Our target was a DsrE/DsrF-like family protein from Heliomicrobium.

The target sequence: MKIIYHVGDMQGWPKVFNSLGGFFQVAPQSFDLLILANGPGVQGLVKTDNPQGDFSPYERLPELVEKGAKILACENALRRNNIDVKDLPAFVSTVSSSIVELAEKQAAGYSYIRA

The starting nanobody, numbered sequentially along the chain: QVQLVESGGGPVEAGGSLRLSCAASGRTSSIAVMAWFRQAPGKEREFLSVLYWKINLTSIADSVKGRFTMSRDPAKITVYLQMNGLKPEDTAVYYCAATSNLYARDNSDPDEYDDWGQGTQVTVSS

Modelled complex:
Amino acid sequence: MKIIYHVGDMQGWPKVFNSLGGFFQVAPQSFDLLILANGPGVQGLVKTDNPQGDFSPYERLPELVEKGAKILACENALRRNNIDVKDLPAFVSTVSSSIVELAEKQAAGYSYIRA
Amino acid sequence: QVQLVESGGGPVEAGGSLRLSCAASGRTSSIAVMAWFRQAPGKEREFLSVLYWKINLTSIADSVKGRFTMSRDPAKITVYLQMNGLKPEDTAVYYCAATSNLYARDNSDPDEYDDWGQGTQVTVSS
Repeated sequence: MKIIYHVGDMQGWPKVFNSLGGFFQVAPQSFDLLILANGPGVQGLVKTDNPQGDFSPYERLPELVEKGAKILACENALRRNNIDVKDLPAFVSTVSSSIVELAEKQAAGYSYIRA
Repeated sequence: QVQLVESGGGPVEAGGSLRLSCAASGRTSSIAVMAWFRQAPGKEREFLSVLYWKINLTSIADSVKGRFTMSRDPAKITVYLQMNGLKPEDTAVYYCAATSNLYARDNSDPDEYDDWGQGTQVTVSS
């Protein structure tokens, strides 16, 4: 089972945690789950000072990784959001273009889900 | 507690290859990250590579990139260090380490690791 879960904004992160909780309970032993963040969604991948109390998925990313999800960040999105790659958790990988990555993965048999 | 046992060390001629193994046992479900370090006589432990267990993501230190690669066998709960193009300066005791902490800020810092093997000696002759 191959899934690419697309998070294009910060509103997608709570949905990721909710829906993947259900997925992990019924998933087969072998799966390939990618979580691709682009656009403003990449802001969920860095630690924030959280001065306004906004939701921050950063502290919960290890829950996803420990269940086997691979987290990808779009380099163009990081640049547009002024995020340095060195500020990402070391377990996050990057991709050059989210459009290319999404197209290639769907061609390789990944099911696309927009958070 | 996790027990780590390294193997595969020994003497090798310059330019040769070795494959080190590190088998984990005990509370292996707590392992999130495994790493290889080495320590030459009179020097501090040097970081070589790290593997994120659940996602099979690896990173190799620049000093050995292109010569060393890290991999795993999840059925045996074992990681490997493939070492090619060995040089006399690669002579050291090689250690395997593990931690349950995915947010270690510096995977090259030995203090980030909870469990260590006893090490295996690699000796590269010229």

Every structure and every effect on binding here was computed, and none was measured.

On a quick pass, L102A seemed to hurt predicted binding. The binder's L102, in CDR3, had rested against the target's helical residues P62, V65 and E66 and its loop residue F91. With alanine, the complex could not be modelled with confidence. A methyl group probably left too much of that largely nonpolar patch uncovered.

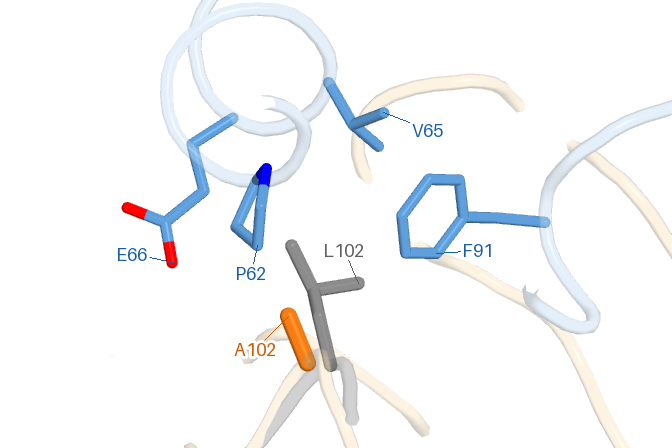
L102A laid onto the earlier pose near target P62, V65, E66 and F91, with the old side chain gray, the new one orange and target residues blue. These views use one predicted model apiece and draw its polar contacts as dashes; some don't hold up in repeat predictions, and the text doesn't count them.

Variant L57H, in the binder's CDR2, was predicted to be affinity-lowering. Leucine had leaned on the target's F91, and the histidine variant found no reliable placement. A polar imidazole may have been a poorer partner for that phenyl ring than a hydrocarbon side chain.

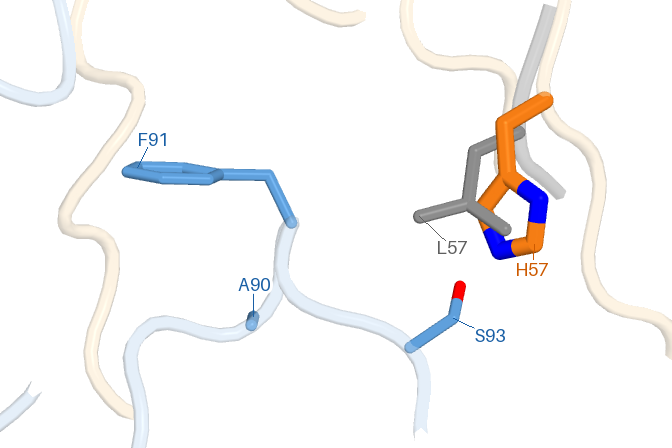
L57H with target A90, F91 and S93.

Predicted affinity after S100R, in CDR3, was about unchanged. The binder's serine had only grazed the target's E66. Arginine can form a salt bridge with glutamate, but this one made no consistent contact with the target. We kept the starting design as the incumbent, our best so far.

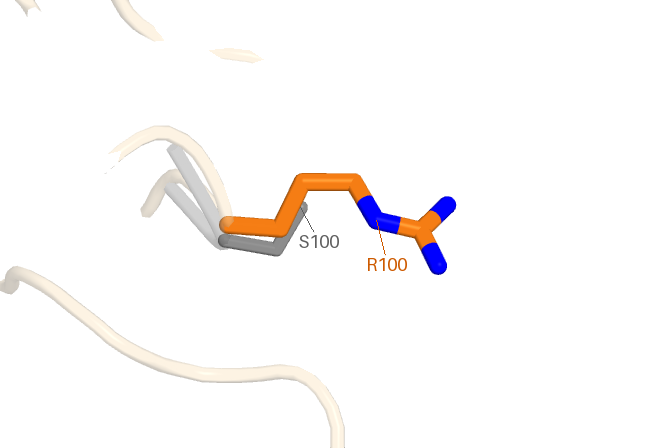
S100R, with no target residue close enough to be drawn.

The L102Y form of the binder was expected to grip the target less tightly. Leucine's contacts with target P62, V65, E66 and F91 gave way to an uncertain pose. Since both a smaller and a larger residue had now cost us, this spot seemed to depend on shape as well as bulk.

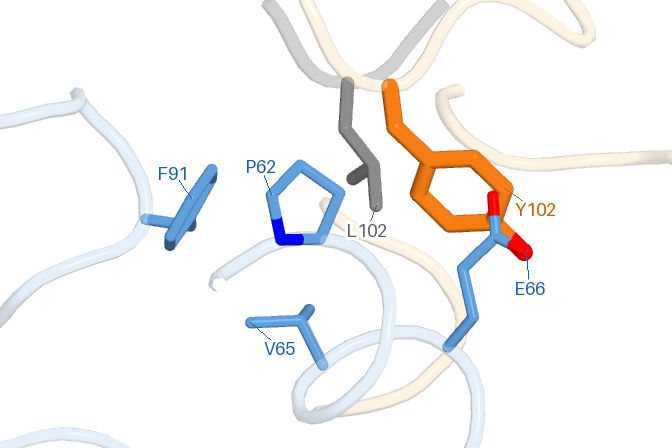
L102Y laid onto the earlier pose near target P62, V65, E66 and F91.

A first look at N107W, also in CDR3, suggested weaker binding in the model. The binder's asparagine had just brushed A90 in the target's loop, and tryptophan left the docking unresolved. So faint a contact did not explain the loss, although the large indole might have crowded the interface or disturbed CDR3.

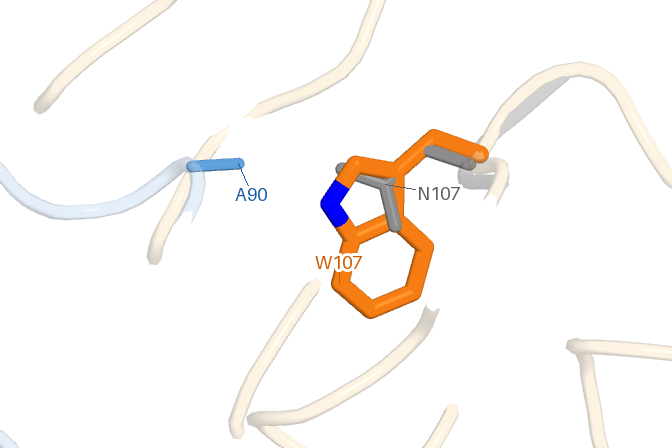
N107W laid onto the earlier pose near target A90.

Variant Y103F was computed to be affinity-lowering. The binder's Y103, in CDR3, had nestled against target Y58, P62, P89 and F91 and made a hydrogen bond to the backbone of Y58. Phenylalanine, which keeps the ring without the hydroxyl, yielded no trustworthy pose. Perhaps a rigid ring suited this site only when that bond held it in place.

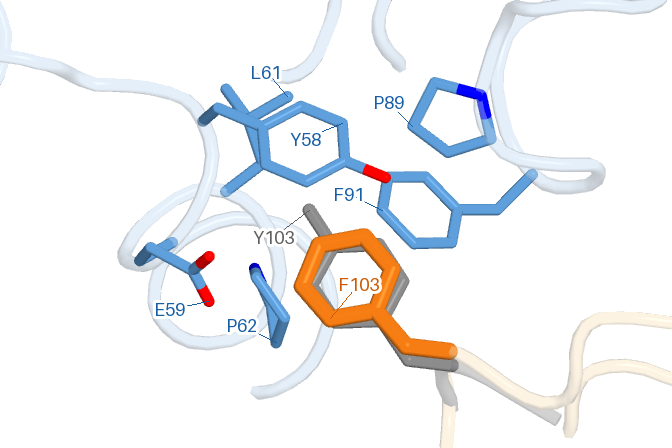
Y103F with target Y58, E59, L61, P62, P89 and F91.

Modelled affinity after Y103L improved. The binder's leucine gave up the hydrogen bond but still lay against target Y58, P62, P89 and F91. The bond was therefore dispensable, and a smaller aliphatic side chain plausibly settled among those aromatic and proline rings more easily than tyrosine or phenylalanine. This variant became the incumbent.

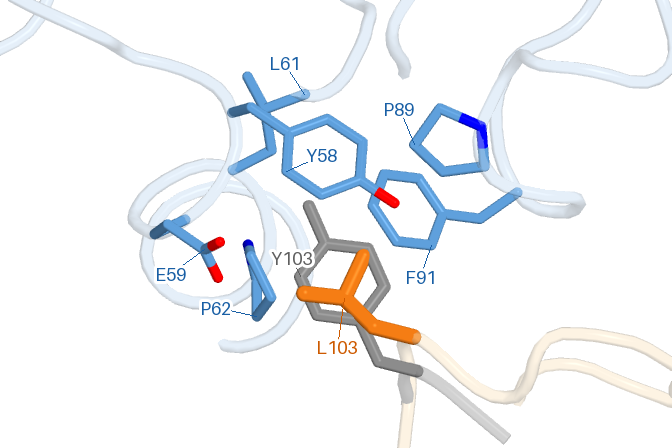
Y103L with target Y58, E59, L61, P62, P89 and F91.

The Y52R form, built on that incumbent, was predicted to grip far less tightly. The binder's tyrosine, in CDR2, had covered A90 and F91 in the target's loop, whereas arginine produced no dependable complex. It likely put a charge, which is costly to take out of water, against a nonpolar surface.

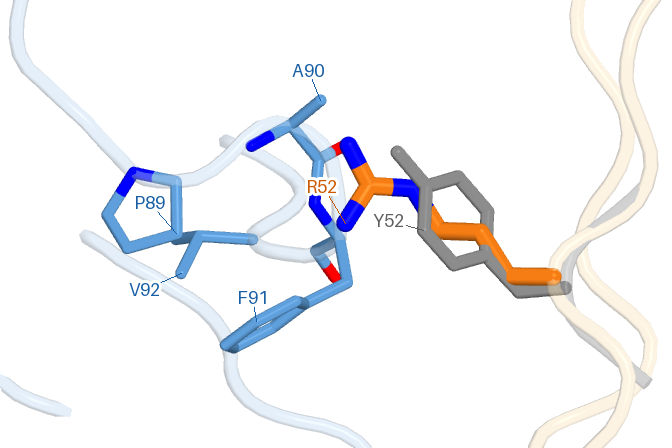
Y52R laid onto the earlier pose near target P89, A90, F91 and V92.

At a glance, I55P seemed to hurt predicted binding badly. The binder's I55, in CDR2, had sat against target V65, G68 and K70, where the helix leads through a loop into a strand. With proline, the pose was in doubt. Its short ring may have lost isoleucine's fit while also constraining the CDR2 backbone.

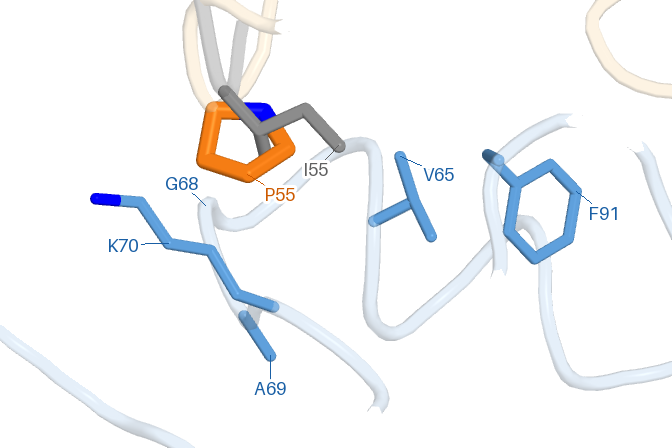
I55P laid onto the earlier pose near target V65, G68, A69, K70 and F91.

Variant L102A, now made alongside Y103L, was computed to be strongly affinity-lowering. Once more, the binder's contacts with target P62, V65, E66 and F91 were replaced by an unreliable pose. The neighboring leucine at 103 apparently could not make up for the missing bulk at 102.

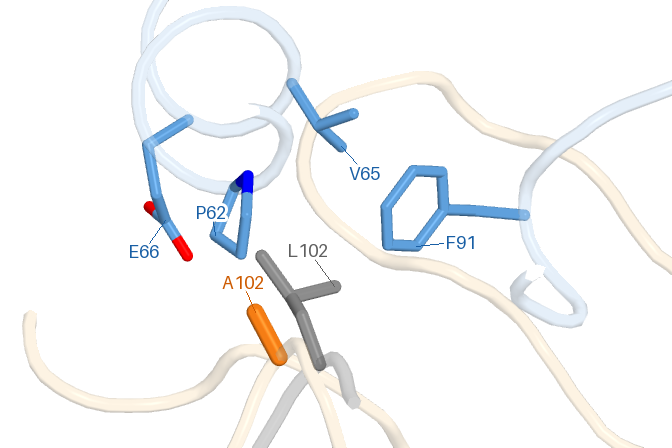
L102A laid onto the incumbent's pose near target P62, V65, E66 and F91.

Expected affinity after L102P was sharply reduced, and the binder could no longer be placed with confidence. Proline probably lacked leucine's reach toward target P62, V65, E66 and F91, and it may have bent CDR3 too. Together with alanine and tyrosine, it pointed to a close fit for leucine here.

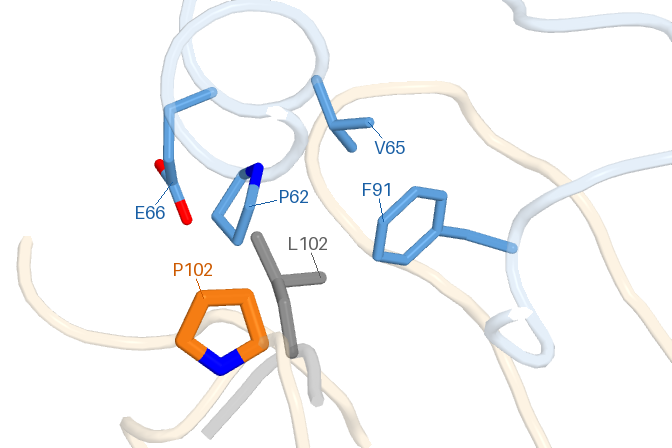
L102P laid onto the earlier pose near target P62, V65, E66 and F91.

The L103M form was modelled as gripping about as tightly as the incumbent. The binder's methionine met the same target residues as leucine, namely Y58, P62, P89 and F91. This site seemed to accept a flexible, nonpolar side chain of about that size, branched or not. With no clear gain, leucine stayed.

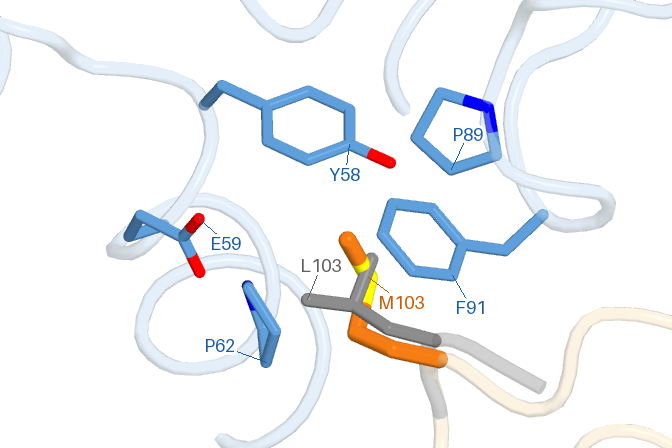
L103M with target Y58, E59, P62, P89 and F91.

On a quick pass, A32S in CDR1 seemed to help predicted binding. The binder's alanine had scarcely reached the target's E66, while serine formed a hydrogen bond to it. A hydroxyl adds little bulk, so it presumably gave the glutamate a polar partner without crowding its neighbors. We carried A32S forward with Y103L as the incumbent.

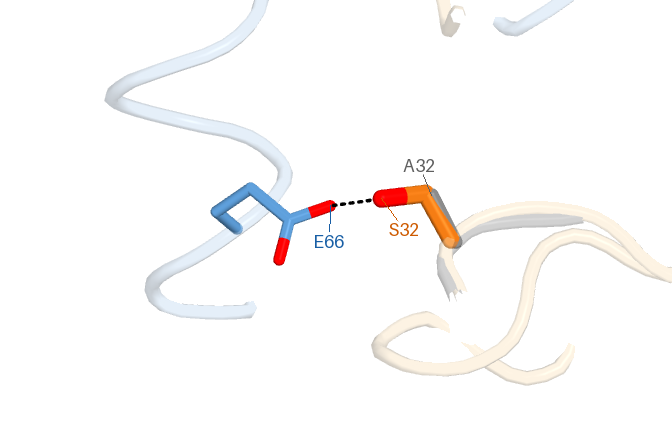
A32S with target E66.

Variant I55M was predicted to be severely affinity-lowering. The binder's isoleucine had fitted against target V65, G68 and K70, but methionine gave no convincing arrangement. It is nonpolar and similar in volume, so what mattered may have been isoleucine's compact shape, branched close to the backbone.

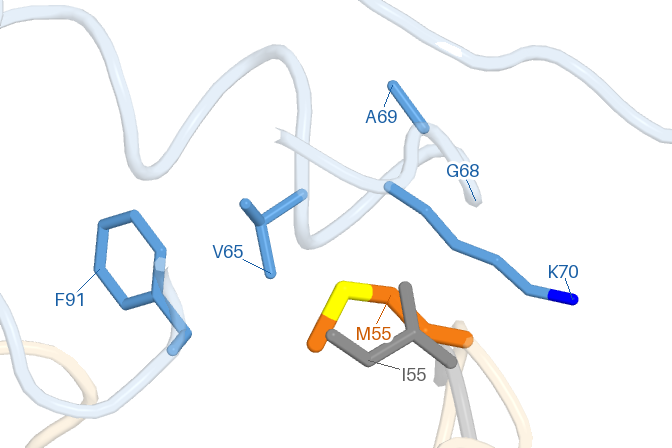
I55M with target V65, G68, A69, K70 and F91.

Computed affinity after Y52F improved. The binder's phenylalanine lay on target A90 and F91 just as tyrosine had, so the contacts alone did not explain the gain. Considering arginine as well, we could infer that this surface preferred a wholly nonpolar partner. Y52F joined A32S and Y103L in the incumbent.

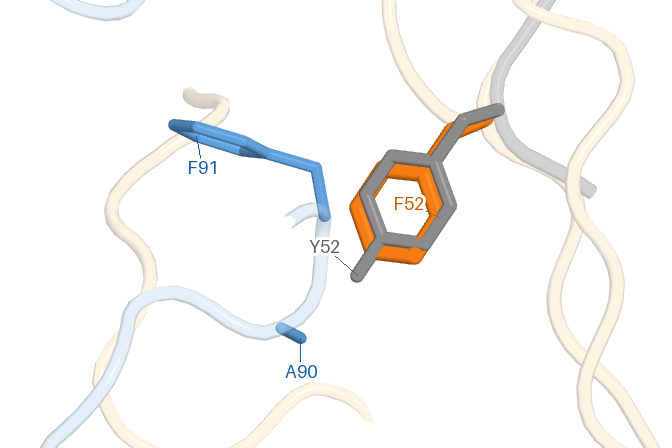
Y52F with target A90 and F91.

The I55F form was expected to hold the target much less tightly. The binder's contacts with target V65, G68 and K70 again gave way to a doubtful pose. A broad ring may have been too much for this turn in the target. Like proline and methionine, it suggested that nonpolar character was not enough without the matching shape.

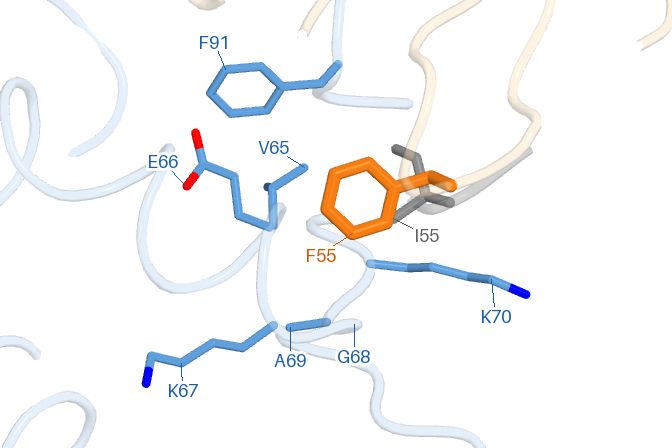
I55F with target V65, E66, K67, G68, A69, K70 and F91.

The best design overall carried A32S, Y52F and Y103L. It was predicted to bind far better than the start, although its modelled interface was only moderately confident.

Its sequence: QVQLVESGGGPVEAGGSLRLSCAASGRTSSISVMAWFRQAPGKEREFLSVLFWKINLTSIADSVKGRFTMSRDPAKITVYLQMNGLKPEDTAVYYCAATSNLLARDNSDPDEYDDWGQGTQVTVSS

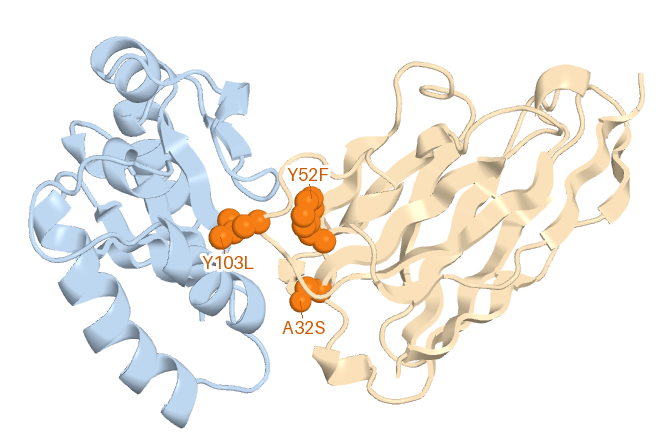
The final complex, with the target pale blue, the binder pale orange and the side chains that differ from the start as orange spheres.

So what did this target want? The predictions favored a fitted, nonpolar cover over its F91 loop and the nearby helix. On the binder, that meant phenylalanine at 52 against target A90 and F91, leucine at 57 against F91, and leucine at 102 across P62, V65, E66 and F91. Position 103 took leucine or methionine among target Y58, P62, P89 and F91, with leucine also reaching E59 in the final model. Position 55 favored isoleucine against target V65, G68 and K70.

Polarity paid off at the target's E66, where a small hydrogen-bonding serine at binder position 32 was favored. The binder's K54 also rested on E66 but was never varied, and arginine at 100 added nothing clear. The predictions argued against arginine at 52, histidine at 57, aromatic rings at 103 and tryptophan at 107, and against every replacement tried for I55 or L102.